User: What surface does this minibinder cover on its target, a FabA-like domain protein from Bacillaceae?

Target: MKTLKEITALLPHQPPFRFVDNVTEYIPTKELCATFKPIDCKSTFGDSDEVPFTILGEGLAQAAVIFTQMESEPLTESDVPMLGNMEASYFGRVLWEDKITYKIKPYRILGRQAILYGKLFGSNGELVLSAKLSVAVRNSPSKN

Starting binder: GITLRRSGMDGSPLSQIIFLKNLEFDRKVKKVNPKDMKEFIAKFNEIQKTEDPKERIKKLDKLIAEVEAKI

In silico complex, binder last:
């Protein structure tokens, strides 16, 4: 069993493109909660007082990938977790100084494919973003 | 073992380029009037359905240029 830090460190994304700091709760088959502090990426991406929706959506997708990885272990080296689609609705804003919470729940899991619901909450518990995501693991033969 | 870094959904150079183009659009579209913003967002959402990442990047570049012209 991997620690929560080990799972987070295994995301395919590298700084500065990683937008999940910690997995704070994982209930197999039911939910994952994770957190992120956007201030950690402001030096790279900041150009206004608000965190762009693109970053918020990417972070939620990263949390969804982590959930799928933890539900689908083990993976081989040729396995590629893929976001298929994301349909998102935005309800609020996030400031760089905020701490945000991602919450991922399965809608349907079929083997190595999942349809998930994701929600992003601001520092005071307000809903900022809600999404339906599809994630799959595919074999990716050597490309070249 | 699991190697997310080499096989992840956004670990590839093309995925990183798409993320940066999406971010550029996000920043710029907020600078246009609300009616044009709504129309540009609709185009953006349609472009995201393009399966080929190289073709999606081409469509994003064209859209970003259209947005810039309206700022």
């Amino acid at each position: 069993m991997k620690t929560l830090k080990e799972i987070t460190a295994l995301l395919p994304h590298q700084p500065p493109f990683r937008f999940v700091d910690n997995v704070t709760e994982y209930i197999p088959t039911k939910e994952l909660c994770a957190t992120f502090k956007p201030i950690d990426c402001k030096s790279t991406f900041g150009d206004s007082d608000e965190v762009p929706f693109t970053i918020l959506g990417e972070g939620l997708a990263q949390a969804a990938v982590i959930f799928t990885q933890m539900e689908s272990e083990p993976l081989t080296e040729s396995d590629v977790p893929m976001l298929g689609n994301m349909e998102a609705s935005y309800f609020g804003r996030v400031l760089w100084e905020d701490k945000i919470t991602y919450k991922i729940k399965p809608y349907r899991i079929l083997g190595r494919q999942a349809i998930l619901y994701g929600k992003l909450f601001g520092s005071n518990g307000e809903l900022v973003l809600s999404a339906k995501l599809s994630v799959a693991v595919r074999n990716s033969p050597s490309k070249n | 073992g699991i190697t997310l870094r080499r096989s992840g959904m956004d670990g590839s150079p093309l995925s990183q380029i798409i993320f940066l183009k999406n971010l550029e659009f996000d920043r710029k579209v907020k600078k246009v009037n609300p009616k044009d913003m709504k129309e540009f967002i609709a185009k953006f959402n349609e472009i995201q359905k393009t399966e080929d990442p190289k073709e999606r990047i081409k469509k994003l570049d064209k859209l970003i240029a259209e947005v810039e012209a309206k700022i």

Advisor: It covers a largely hydrophobic surface with polar sites alongside. On the binder's first helix, F19 and L23 lie against a patch that includes target F45 and T54, D26 hydrogen-bonds to target F53 and T54, and R27 pairs with target D47. From the binder's first strand, M9 reaches target H13, A61, V65, M82 and L83. All structures and binding changes here are predictions, not measurements.

User: How do D26Q and R27M together affect binding strength?

Advisor: Predicted strength falls sharply. Binder D26 hydrogen-bonds to the backbone of target F53 and T54, and R27 forms a salt bridge with target D47. Both charges disappear, but the variant has no reliable pose, and the mutations' effects cannot be separated.

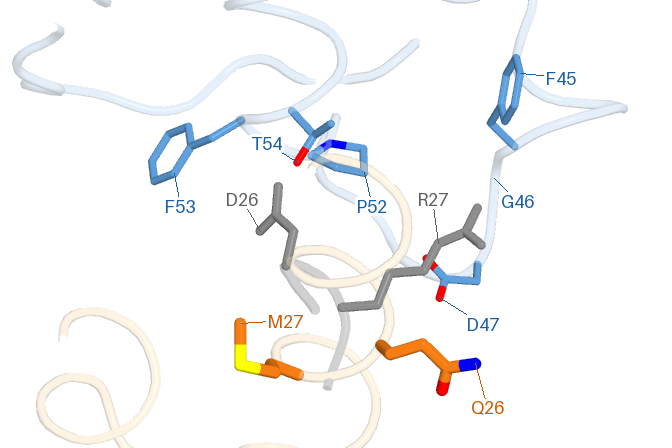
D26Q and R27M are overlaid on the earlier pose near target D47, F53 and T54, with old side chains gray, new ones orange and target residues blue. Throughout, dashed lines are the polar contacts of just the one model drawn; the text follows the consensus of the predictions, so the two can differ.

User: In deciding what to keep, should we expect D26A to bind worse than the working design?

Advisor: Yes, it is predicted to bind worse. Alanine touches target F53 and T54 but cannot supply aspartate's side-chain hydrogen bonds. Binder F19 and L23 also lose contact with target T54, and a new salt bridge from binder K30 to target E50 apparently fails to compensate.

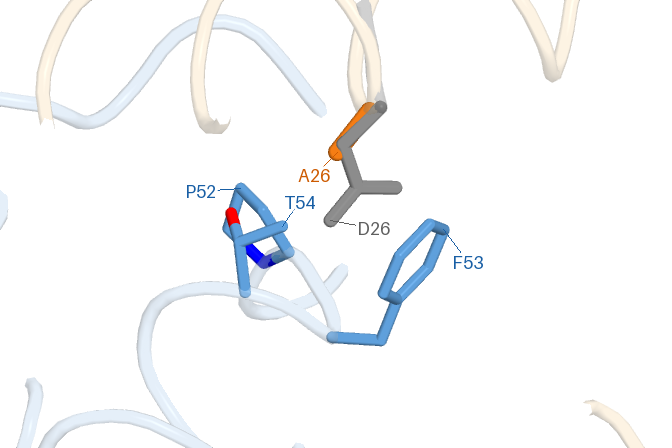
D26A is shown beside target P52, F53 and T54.

User: Is binding lost with L4T and R27Q?

Advisor: No, predicted binding is preserved. Binder Q27 rests against target P52, giving up the D47 salt bridge, while binder T4 and S7 gain backbone hydrogen bonds with target M86 and L83. Gains may offset losses, or the bridge may matter little. The starting sequence remains the working design.

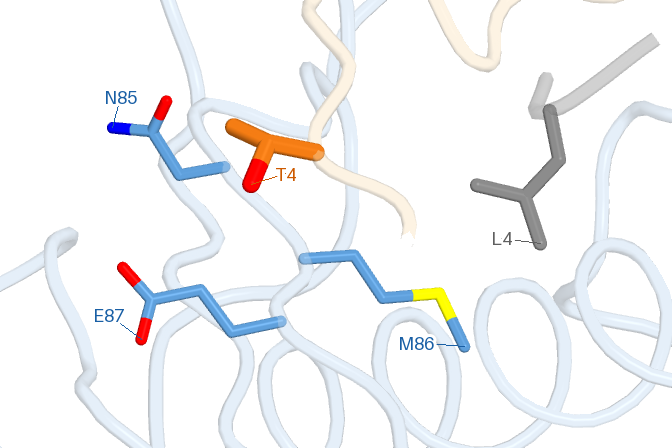
L4T is shown near target N85, M86 and E87, with the old binder overlaid on the new pose.

User: The F19W variant and the working design bind about equally. True or false?

Advisor: False; modelled binding is far worse. Tryptophan meets the same target residues, F17, F19, F45, T54, I55 and E58, but the binder shifts and its M9 loses contact with target L83. The larger ring probably fits this site poorly.

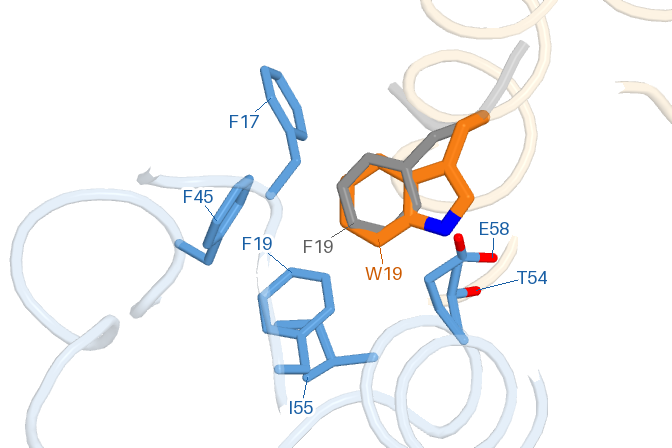
Binder F19W is shown among target F17, F19, F45 and I55.

User: If we introduce M9K, should the binder improve?

Advisor: No, expect no meaningful change. Lysine gives up methionine's contacts around target A61 and L83 and only grazes P81. The binder shifts, bringing its I2 against target F53, which may make up for the lost packing.

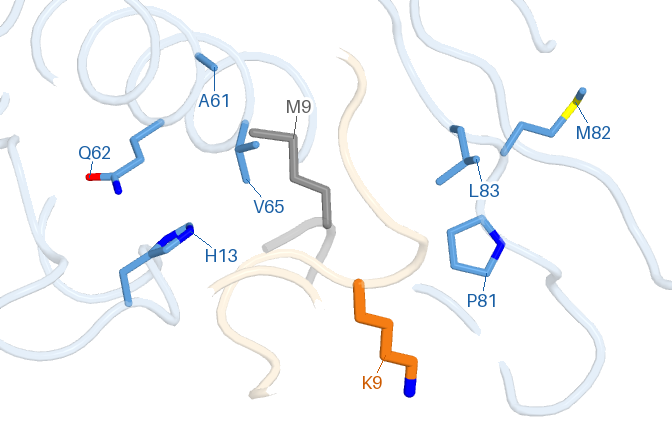
M9K is shown with target H13, A61, P81 and L83.

User: What is the expected outcome of S7T with L23Y?

Advisor: Probably much weaker binding. Binder T7 brushes target M82 and L83, where serine has no steady contact. Binder Y23 trades packing against target T54 for I55 and hydrogen-bonds to the target F45 backbone, while binder R27 loses its bond there. Binder F19 and N22 also lose target T54. Tyrosine may crowd the helix, though its effect is not isolated.

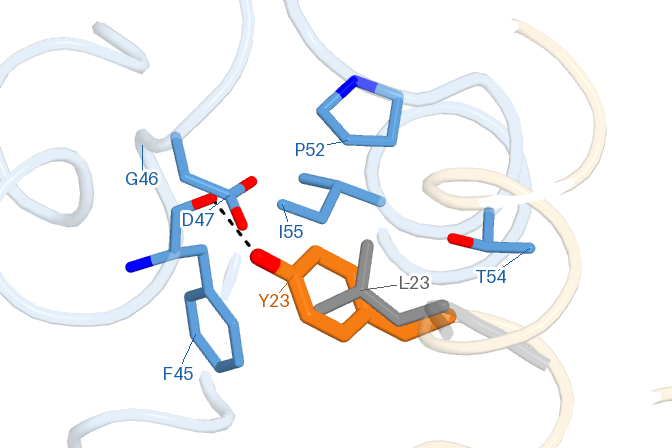
L23Y is shown against target F45, P52, T54 and I55.

User: Identify the impact of D26P on binding strength.

Advisor: Computed strength drops greatly, and no dependable pose emerges. Proline cannot reproduce aspartate's hydrogen bonds to target F53 and T54. Lacking a backbone NH, it may also distort the binder's helix.

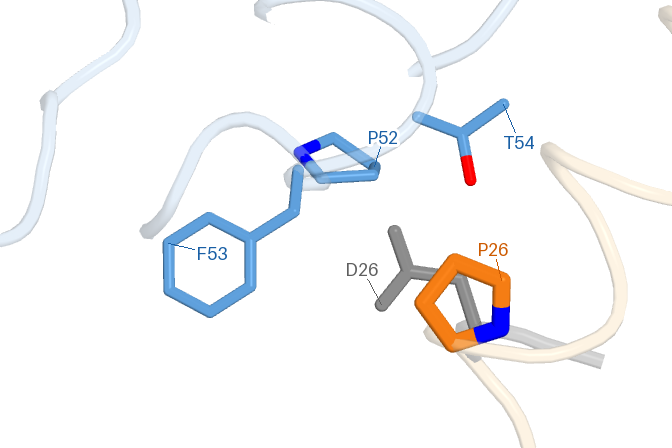
D26P is overlaid on the earlier pose beside target P52, F53 and T54.

User: Should the D26N variant bind worse than the working design?

Advisor: Yes, far worse in the prediction, with its placement uncertain. Asparagine is about aspartate's size but neutral. Target F53 and T54 begin a helix, where exposed backbone NH groups suit a negative partner, so charge probably matters. The contacts do not explain why alanine is less damaging.

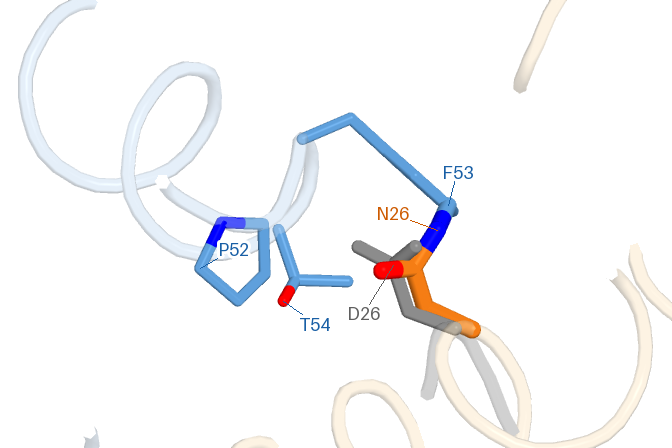
D26N is shown with target P52, F53 and T54.

User: Does M9R cost any binding?

Advisor: No, modelled binding holds. Arginine leaves methionine's site for target V80, and in the shifted pose binder R6 forms a salt bridge with target E58. As with lysine, the original packing appears dispensable, but the working design stays the same.

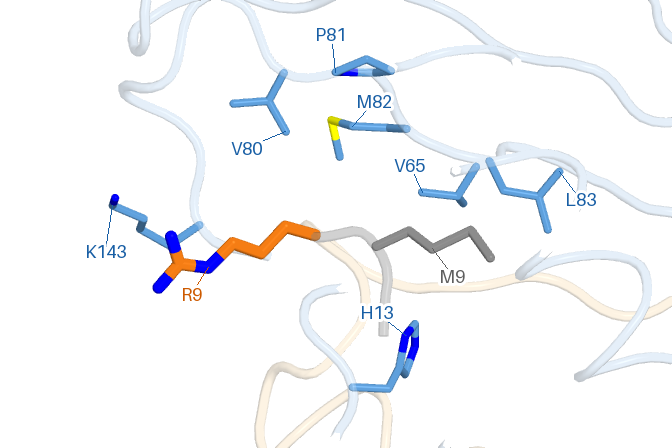
M9R is shown with target H13, V65, V80 and L83.

User: Claim: the variant with S7E and L23V binds about as well as the working design. True or false?

Advisor: False; it is predicted to bind far worse and cannot be placed reliably. Valine may be too short to replace leucine against target F45, P52 and T54. Glutamate also adds charge at a strand position without a steady contact, so either mutation could be responsible.

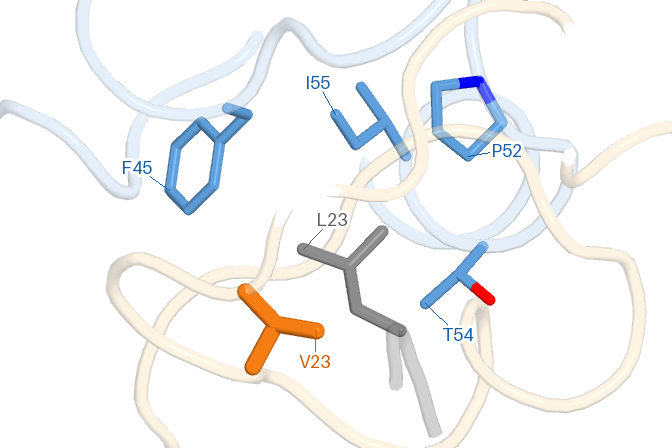
L23V is overlaid on the earlier pose near target F45, P52 and T54.

User: Should we expect an improvement from R6Y?

Advisor: Yes, improvement is expected. Arginine has no steady partner, whereas tyrosine packs against target M86, pairs with its backbone and hydrogen-bonds to target Y90. Binder M9 adds a backbone bond with target L83. The ring and its hydroxyl plausibly help seat the binder's strand along the target's. R6Y joins the working design.

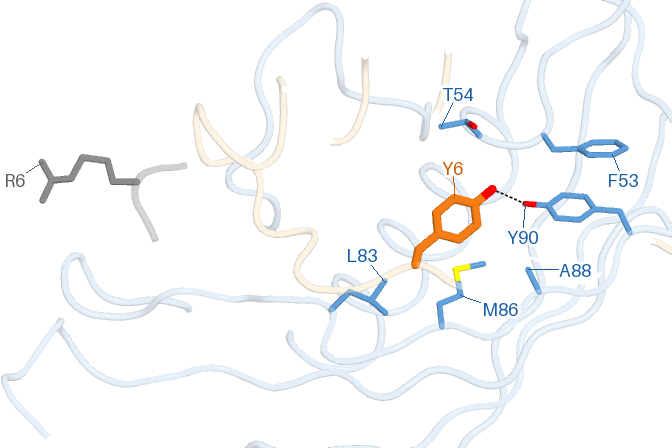
R6Y is shown near target M86, A88 and Y90, with the old binder overlaid on the new pose.

User: What outcome is expected for G1H?

Advisor: Probably improved binding. Glycine only skims target Y90, while histidine lies against target S89 and F91. A ring at the binder's tip likely covers surface that glycine cannot reach. G1H is carried forward with R6Y.

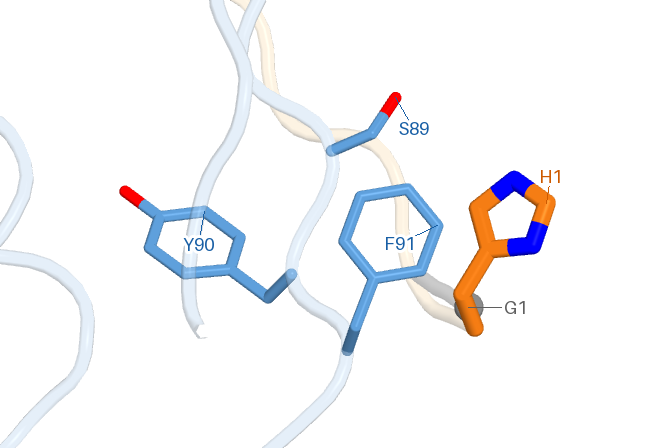
G1H is shown beside target S89, Y90 and F91.

User: What do F19V and D26R do to binding strength?

Advisor: Predicted strength decreases steeply, leaving no trustworthy pose. Valine offers less bulk to the patch around target F17 and F45, and arginine reverses the charge facing target F53 and T54. Both could contribute.

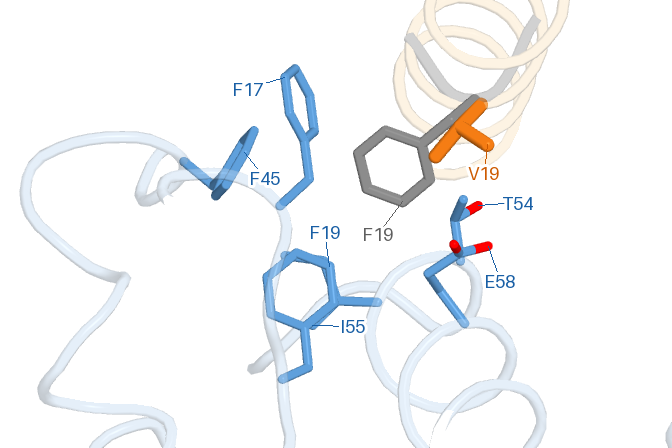
Binder F19V is overlaid on the earlier pose among target F17, F19, F45 and I55.

User: Would the D10M variant bind worse than the working design?

Advisor: Yes, weaker binding is predicted. Aspartate in this binder loop touches target M82, whereas methionine reaches H13, A61, V65 and L83 and pairs with the P81 backbone. However, binder T3 and Y6 lose hydrogen bonds to target S89 and Y90, and binder L4 leaves target F53. The local gain seems to come at the strand's expense.

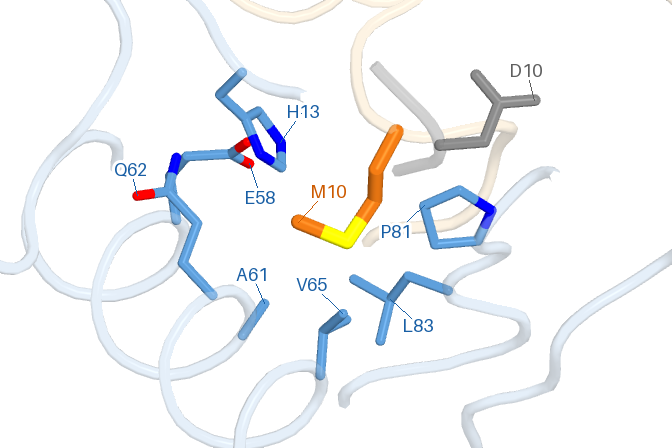
D10M is shown with target H13, A61, V65, P81 and L83.

User: Is binding lost with R5V?

Advisor: Yes, computed binding declines. Both side chains make only glancing contact around target N85 and M86. Packing against target T54 passes from binder D26 to Y6, and binder G8 gains a backbone bond with target L83. These contacts do not explain the decline.

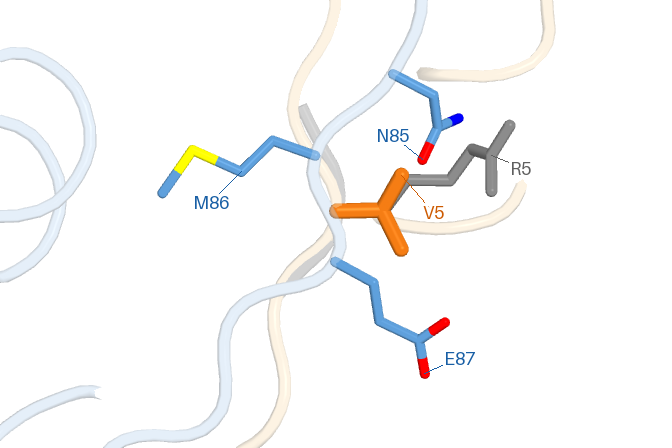
R5V is shown beside target N85, M86 and E87.

User: D26A on the current working design leaves binding about equal. True or false?

Advisor: False; predicted binding is again worse. Alanine still touches target F53 and T54 but loses the hydrogen bonds. The salt bridge between binder K30 and target E50 reappears, and again seems an inadequate substitute.

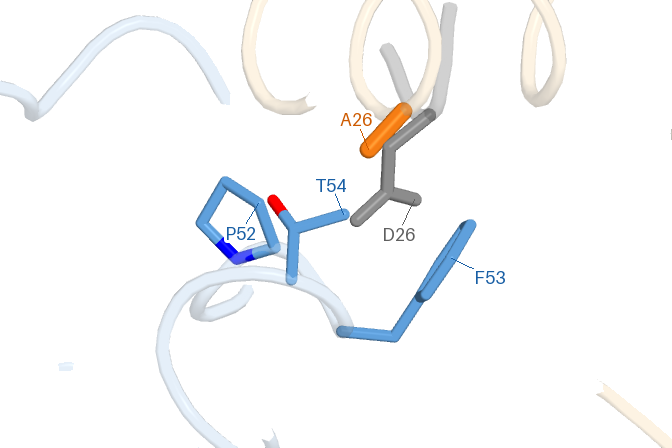
D26A is shown next to target P52, F53 and T54.

User: If we introduce D26E and R27K, should the binder improve?

Advisor: Yes, expect better binding. Binder E26 keeps the hydrogen bonds to target F53 and T54, while K27 keeps the bond to the target F45 backbone and the D47 salt bridge. The same charges with different reach may fit more comfortably, but the contacts show no clear cause, and neither mutation can take sole credit. Both enter the working design.

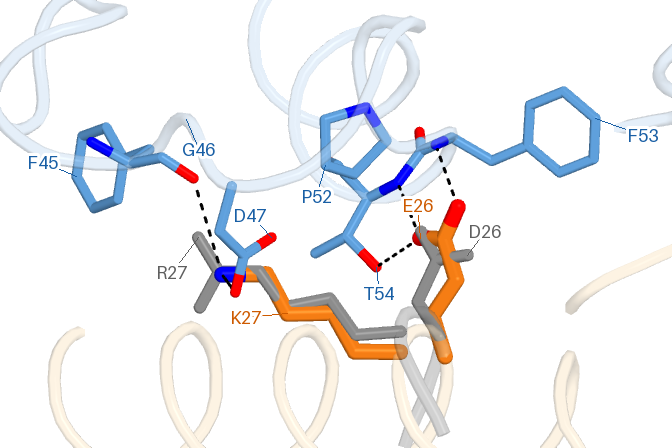
D26E and R27K are shown with target F45, D47, F53 and T54.

User: What is the expected outcome of S7T with E26Q?

Advisor: Probably greatly diminished binding. Binder Q26 keeps some of glutamate's hydrogen bonds but loses the one to the target T54 backbone. Binder T7 touches target G84 as well as N85, while binder G8 loses its backbone bond with target G84. Losing the acid fits the earlier results, though S7T may contribute.

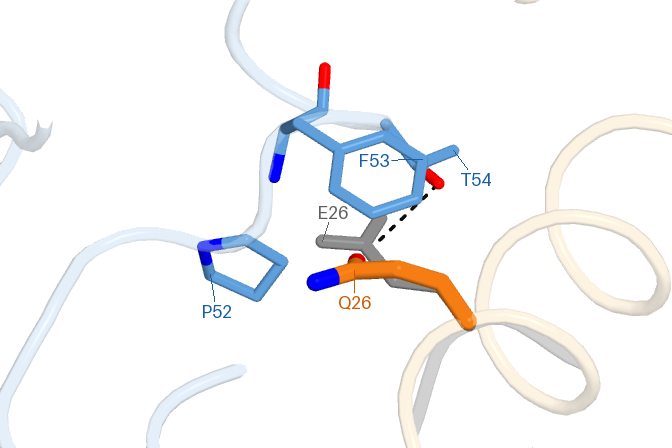
E26Q is shown beside target P52, F53 and T54.

User: Identify the impact of F19M and L20P on binding strength.

Advisor: Modelled strength decreases. Methionine lacks the ring's contacts with target F45 and E58, and binder K27 loses its bond to the target F45 backbone. Proline touches target F17 as leucine does, but may strain the binder's helix. Their separate effects are unknown.

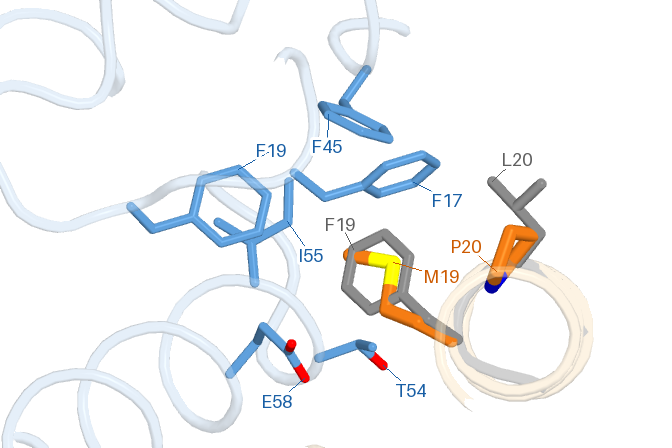
Binder F19M and L20P are shown near target F17, F19, F45 and E58.

User: Which design is best overall?

Advisor: The one carrying G1H, R6Y, D26E and R27K. It is predicted to bind far better than the start, with a confidently modelled interface.

Final binder: HITLRYSGMDGSPLSQIIFLKNLEFEKKVKKVNPKDMKEFIAKFNEIQKTEDPKERIKKLDKLIAEVEAKI

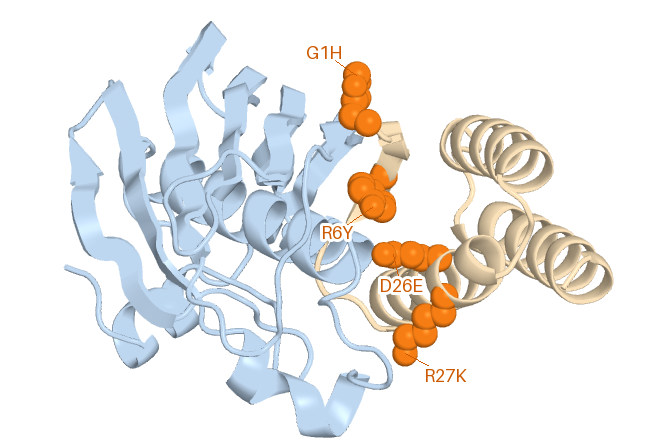
The final complex shows the target in pale blue and the binder in pale orange, with side chains that differ from the start as orange spheres.

User: What does this target want from a binder?

Advisor: The predictions favor a binder strand whose backbone pairs along target L83 to Y90, with tyrosine at binder position 6 against target M86 and Y90, and histidine at position 1 against target S89 and F91. In the starting design, binder position 9 tolerates lysine or arginine.

On the binder's helix, they favor phenylalanine at 19 and leucine at 23 for the hydrophobic patch, and an acid at 26 for the backbone of target F53 and T54. Glutamate there does best, in combination with lysine at 27 facing target D47, although that salt bridge appears less essential.

They disfavor neutral replacements at binder position 26, tryptophan at 19, valine at 5 and methionine at 10. Variants with helix prolines, a smaller residue at 19 or a resized one at 23 also fare poorly, though most of that evidence comes from paired mutations.